Side-chain swaps in a minibinder against a Variovorax metal uptake regulator

The surface that the binder covered ran along a helical face of the target and onto neighboring strands and loops, mixing small nonpolar side chains with aromatic rings and arginines. The target was an Fe2+ or Zn2+ uptake regulation protein from Variovorax, possibly one domain of it, and the binder was a 64-residue minibinder. None of these binders was made or assayed, so every structure and binding effect described here is a computed prediction.

Target sequence: MPAEKHREATLDDAAIQRRLEDADIRVNPERLQILGRLMSNAGQACTAQELYPRGVEESNAAAVSRVYRTLHLLEKKRVIERRVRQVRGRPVFTYLYGEESASSRIRFQCRSCGASVVADDIQLREQVAKVGADQGLPVASKEDIVVWIACNRCSAGTRD

Starting binder: MKTYNAFEITKKELKELKKEFPELYEEYKKFMAENGYDTEEDEKLTFVEMVNMMVELEEEKKKQ

In the starting model, the binder's second helix lay along the target from Ala61 to His72. Its third helix set Met50, Met53 and Met54 around the target's Val64, and Leu45 and Glu49 against the target's Phe93. Near the binder's N-terminus, a loop reached the target's Pro91. Each mutant was built from and compared with the best design so far, called the reference, which at first was the starting binder.

Asn5→Lys, compared with the reference, was predicted to reduce affinity for the target. Asn5, in the binder's N-terminal loop, had rested on the target's Pro91. The mutant could not be placed on the target with confidence, so its contacts were unknown. A positive charge close to the target's Arg90 may have been unfavorable, but that is only an inference. Asn5 was kept.

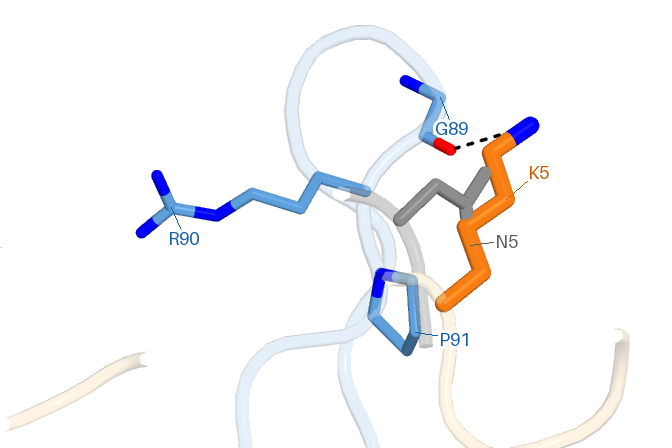
Asn5→Lys beside the target's Gly89, Arg90 and Pro91, with the old side chain in gray, the new one in orange and target residues in blue. Throughout, dashed lines are the polar contacts of just the one model drawn; some don't hold up in repeat predictions, and the text doesn't count them.

The Asn35→Phe mutant's predicted affinity rose above that of the reference. Asn35, on the binder's second helix, had made no lasting contact, whereas the phenylalanine lay against the target's Arg69, His72 and Leu73. An aromatic ring can cover an arginine's long side chain, a histidine ring and a leucine together, so the gain probably came from burying surface that the short, polar asparagine had left open. This mutant became the reference.

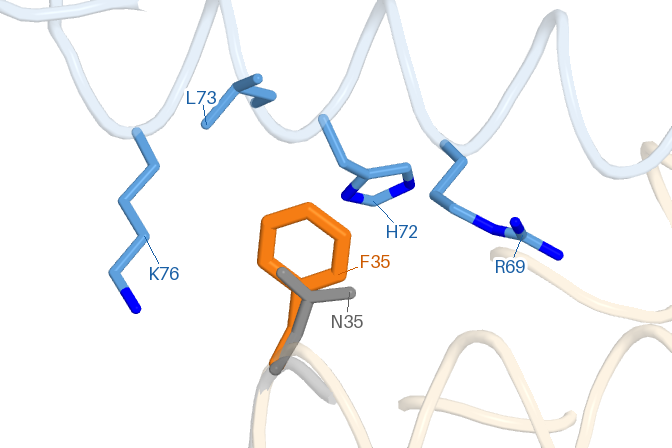
Asn35→Phe with the target's Arg69, His72, Leu73 and Lys76, the old binder superimposed on the new pose.

For the Glu58→Thr mutant, computed affinity stayed about level with the reference. The binder's Glu58, on the third helix, had hydrogen-bonded to the target's Asn60, while the shorter threonine only grazed the target's own Glu58. Elsewhere, the binder's Thr3 gained a hydrogen bond and its Glu49 a salt bridge, both with the target's Arg90. The lost bond was either worth little, as is common where water competes, or offset by these gains. The swap was not carried forward.

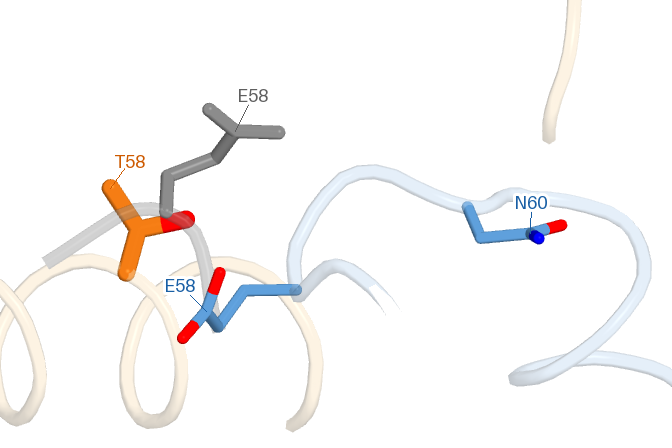
The binder's Glu58→Thr swap near the target's Glu58 and Asn60.

For the binder carrying Leu57→Phe, the modelled association with the target was disfavored relative to the reference. Leu57, on the third helix, had leaned on the target's Tyr52. The ring kept that contact and also reached the target's Gln49 and Ser59, while the binder's Met54 lost touch with the target's Ala61. The added partners were polar, and the extra bulk may have disturbed the packing nearby. Touching more residues did not mean a better fit, and leucine stayed.

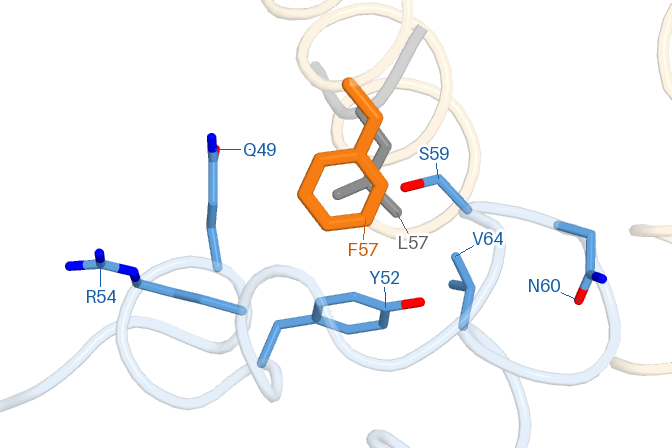
Leu57→Phe among the target's Gln49, Tyr52, Ser59 and Asn60.

Relative to the reference, Met54→Phe gave a roughly equivalent binder in the prediction. On the third helix, methionine had covered the target's Asn60, Ala61 and Val64, and phenylalanine held on to Asn60 and Ala61 but not Val64. The binder's Glu27 and Phe35 picked up hydrogen bonds to the target's Ser65 and Lys76, the latter involving backbone. The site seemed to accept another large nonpolar side chain without rewarding it, and the reference was unchanged.

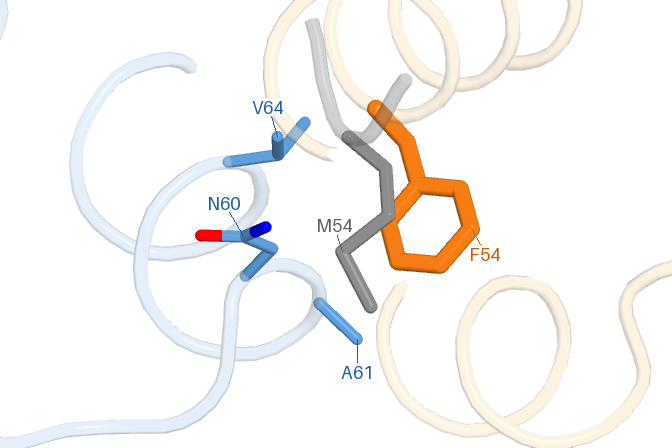
Met54→Phe facing the target's Asn60, Ala61 and Val64.

Phe7→Tyr and Phe31→Met together were predicted to preserve affinity for the target. In the binder's N-terminal loop, Phe7 had touched the target's Val84, Pro91 and Phe93, of which tyrosine retained only Pro91. On the second helix, Phe31 had spanned the target's Tyr68, Arg69 and His72, and methionine no longer reached His72. The binder's Thr3 settled against the target's Arg90. The thinner packing had no evident cost, but neither swap was adopted.

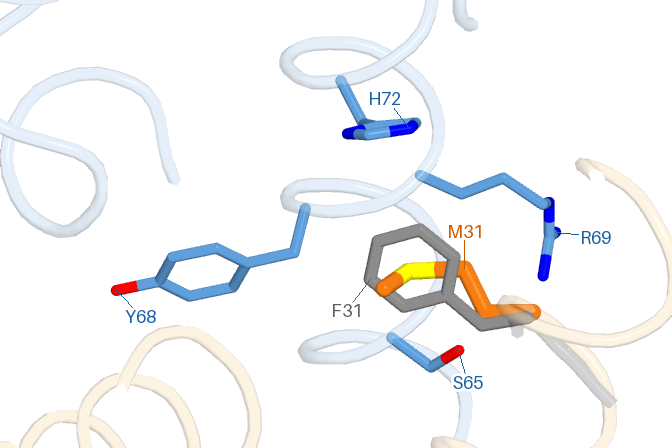
Phe31→Met, one swap of the pair, with the target's Ser65, Tyr68, Arg69 and His72.

The Met54→Arg mutant's expected affinity sank below that of the reference. Arginine gave up methionine's packing on the target's Asn60, Ala61 and Val64 and instead hydrogen-bonded to the backbone of the target's Ser59. The binder's Leu57 and Glu58 also reached Ser59, but its Met53 came away from Val64. Since phenylalanine had been tolerated here, the likely need was a nonpolar cover for this patch, which a charged group could not supply. Met54 remained.

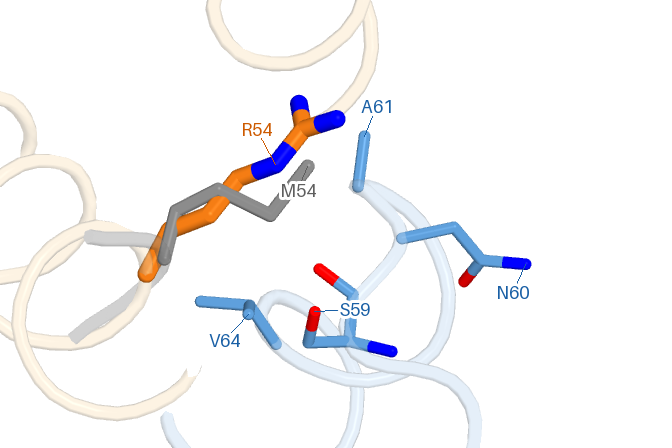
The binder's Met54→Arg swap beside the target's Ser59, Asn60, Ala61 and Val64.

For the mutant combining Tyr4→Asp and Glu49→Phe, predicted affinity fell far below the reference. The binder's Tyr4, in the N-terminal loop, had only brushed the target's Arg90, while Glu49 on the third helix had been seated against the target's Tyr68 and Phe93. No reliable arrangement of the complex emerged. Glu49 had the larger role at the interface and was the natural suspect, but the two effects could not be separated. Both swaps were dropped.

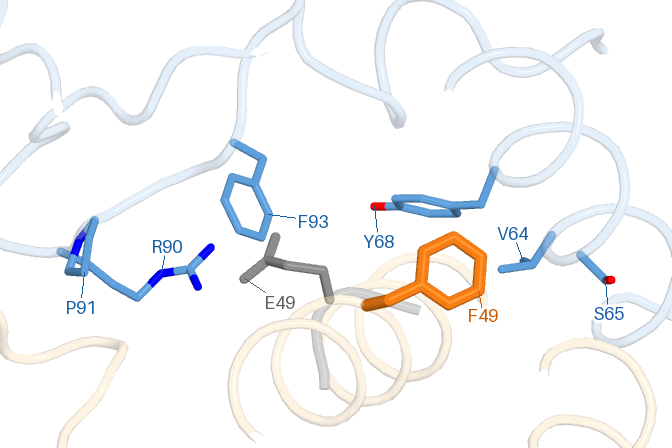
Glu49→Phe near the target's Tyr68, Arg90, Pro91 and Phe93, with the mutant overlaid on the earlier design's pose.

For the binder carrying Phe31→Met alone, the computed association was on par with the reference. Methionine again kept the target's Tyr68 and Arg69 and let go of His72, and the binder's Thr3 formed a hydrogen bond to the target's Arg90. A flexible nonpolar chain apparently served about as well as a ring, perhaps because the binder's Phe35 also covered His72. The reference kept Phe31.

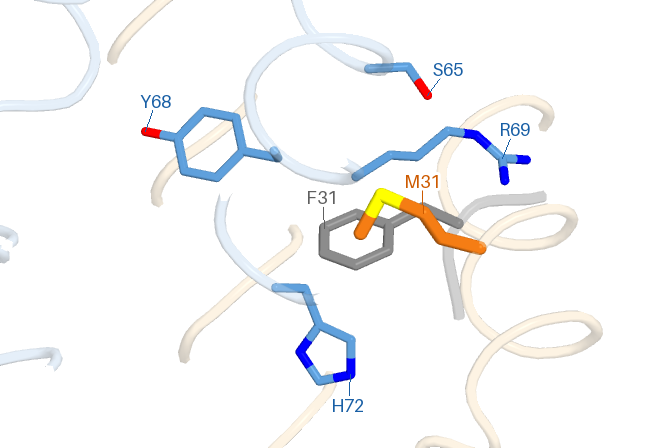
Phe31→Met alongside the target's Tyr68, Arg69 and His72.

Relative to the reference, Asn5→Phe with Leu24→Phe made a far poorer binder in the prediction. The binder's Asn5 had touched the target's Pro91, and Leu24 on the second helix had fitted against the target's Ala61 and Val64. The mutant's position on the target was too uncertain to read contacts from. A ring might have crowded either site, and neither swap could be blamed individually. Both were discarded.

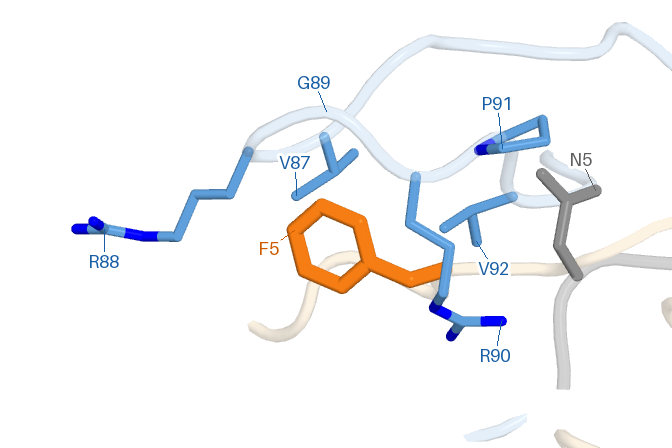
Asn5→Phe by the target's Arg88, Gly89, Arg90 and Pro91, with the mutant placed on the earlier design's pose.

Glu49→Arg, compared with the reference, was predicted to reduce affinity sharply. The glutamate had packed against the target's Tyr68 and Phe93, and with arginine there was no trustworthy model of the complex. This time the loss belonged to position 49 alone. The target's Arg82 and Arg90 lay nearby, so a negative charge plausibly suited the site. Arginine reversed that charge and the earlier phenylalanine removed it, although both also added bulk. Glu49 was retained.

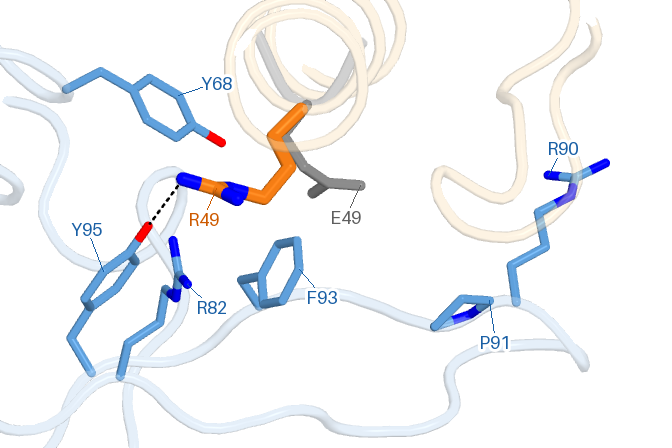
Glu49→Arg amid the target's Tyr68, Arg82, Arg90 and Phe93.

The Glu41→Lys mutant's predicted affinity stayed about level with the reference. Neither side chain at this position on the third helix made persistent contact with the target. Farther along, the binder's Leu57 gained the target's Ser59, and its Met54 lost the target's Ala61. Unlike the charge reversal at position 49, this one lay outside the contact surface, which probably explains its lack of effect. It was not kept.

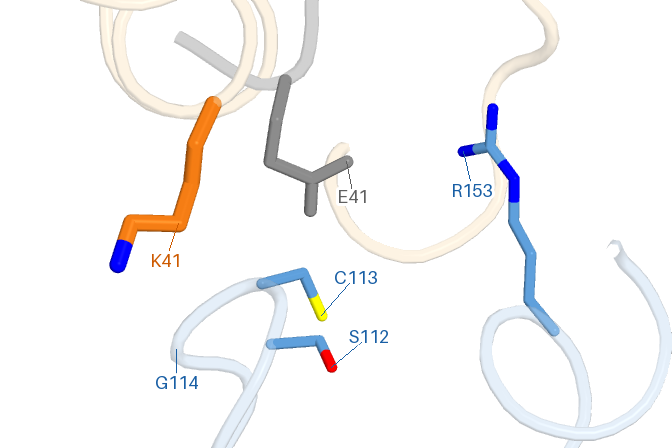
Glu41→Lys shown with the target's Ser112, Cys113, Gly114 and Arg153.

For the mutant with Tyr4→His and Phe31→Met, modelled affinity was about the same as for the reference. Histidine, like tyrosine, only skimmed the target's Arg90, and methionine once more held the target's Tyr68 and Arg69 without His72. The binder's Glu27 and Phe35 gained hydrogen bonds to the target's Ser65 and Lys76, as they had with Met54→Phe. Since Phe31→Met alone had been neutral, histidine at position 4 seemed to matter little. The reference stood.

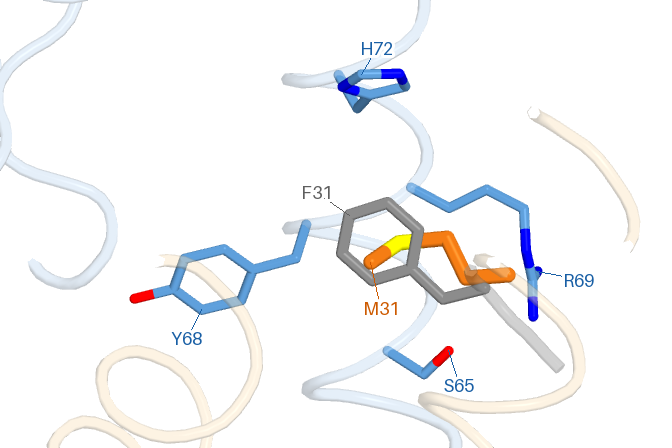
Phe31→Met, from the mutant also carrying Tyr4→His, with the target's Tyr68, Arg69 and His72.

For the binder carrying Glu27→Gly, the predicted association was comparable to the reference. Glu27, on the second helix, had lain across the target's Ala61, Ala62 and Ser65, whereas glycine scarcely reached Ser65. The hydrogen bond between the binder's Phe35 and the target's Lys76 appeared again. Losing a whole side chain might have been expected to cost something, and the contacts did not clearly show why it did not. Glu27 stayed in place.

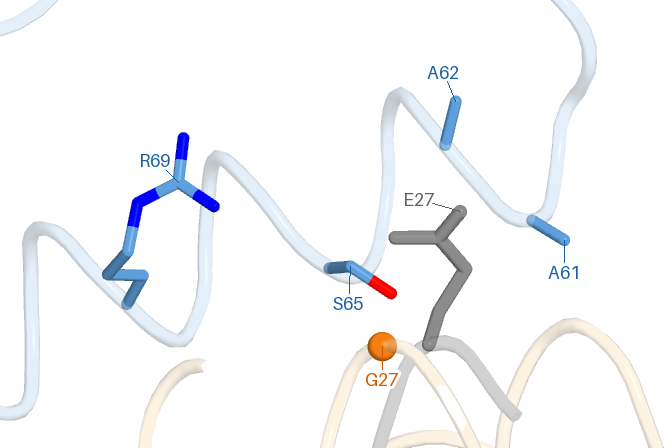
Glu27→Gly opposite the target's Ala61, Ala62 and Ser65.

Relative to the reference, Asp42→Glu together with Thr46→Leu made a far better binder in the prediction. On the third helix, Asp42 had had no stable partner and Thr46 had only grazed the target's Arg82. The longer glutamate formed a salt bridge with Arg82 and lay on the target's Phe93, while leucine packed against the target's Tyr68 and Phe93. The binder's N-terminal loop also adjusted, with Thr3 and Asn5 engaging the target's Arg90 and Ala6 replacing Asn5 on Pro91. The binder's Phe35 lost the target's Leu73.

Both swaps suited their surroundings, one bringing a charge within reach of its opposite and the other placing a nonpolar side chain against aromatic rings. Neither was tried alone, so the credit went to the pair. This mutant became the reference.

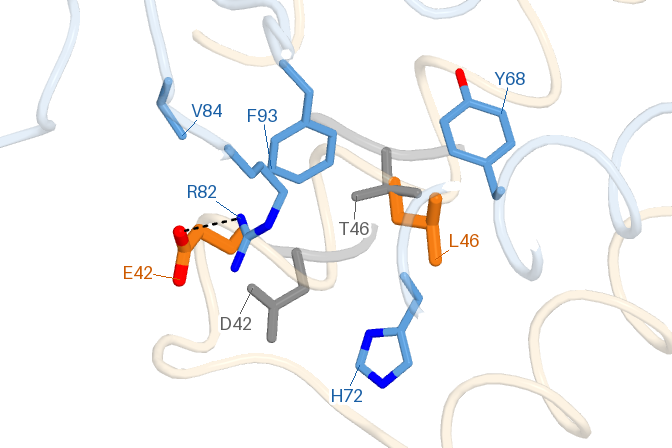
Asp42→Glu and Thr46→Leu with the target's Tyr68, Arg82, Val84 and Phe93.

Glu27→Val, compared with the new reference, was predicted to lower affinity. Valine still touched the target's Ala61 and Ser65, but lost glutamate's contact with Ala62 and its hydrogen bond to Ser65. The binder's Met50 also left Ser65, while its Leu57 and Lys61 gained the target's Asn60. Because glycine had been tolerated, albeit in the previous reference, lost contacts alone were a weak explanation. Valine's branched shape may have fitted poorly between the helices. The swap was rejected.

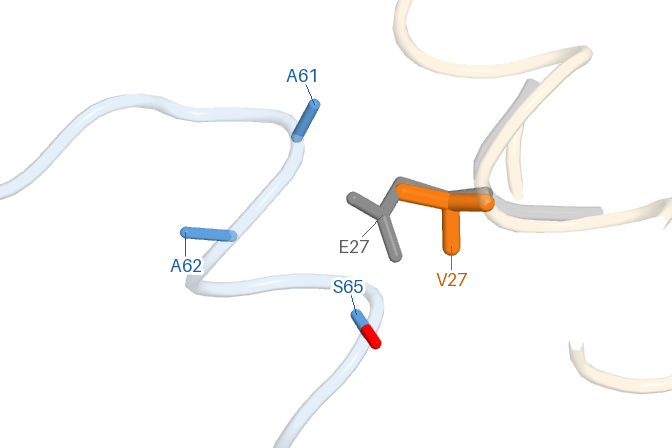
Glu27→Val against the target's Ala61, Ala62 and Ser65.

The best design overall carried Asn35→Phe, Asp42→Glu and Thr46→Leu. It was predicted to bind far better than the starting binder, and its interface was modelled with confidence.

Final binder: MKTYNAFEITKKELKELKKEFPELYEEYKKFMAEFGYDTEEEEKLLFVEMVNMMVELEEEKKKQ

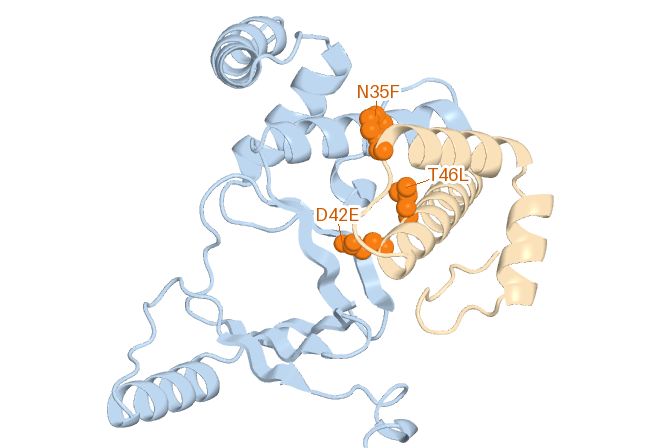
The whole final complex, with the target in pale blue, the binder in pale orange and the side chains that differ from the start as orange spheres.

The predictions favored a binder that covered the target's nonpolar and aromatic surface and met its arginines with acidic side chains. Leu24, Met50, Met53 and Met54 of the binder enclosed the target's Val64, with position 54 accepting methionine or phenylalanine. Leu45, Leu46 and Glu49 gathered around the target's Phe93, the latter two also touching Tyr68, and Glu49 hydrogen-bonded to Tyr68 and to the backbone of Phe93. Glutamate at position 42, paired with the target's Arg82, was favored in combination with leucine at 46. Along the target's Arg69 and His72, phenylalanine was preferred to asparagine at binder position 35, while position 31 took phenylalanine or methionine. The binder's Glu34 and Glu60 formed salt bridges with the target's Arg69 and Arg54, though neither was varied.

The predictions disfavored positive charge at binder positions 5, 49 and 54, phenylalanine at 57 and valine at 27. They also went strongly against Tyr4→Asp with Glu49→Phe, and Asn5→Phe with Leu24→Phe, each judged only as a pair. On this surface, the predicted gains came from giving suitable reach and chemistry to positions that had made little or no contact, while leaving the established packing in place.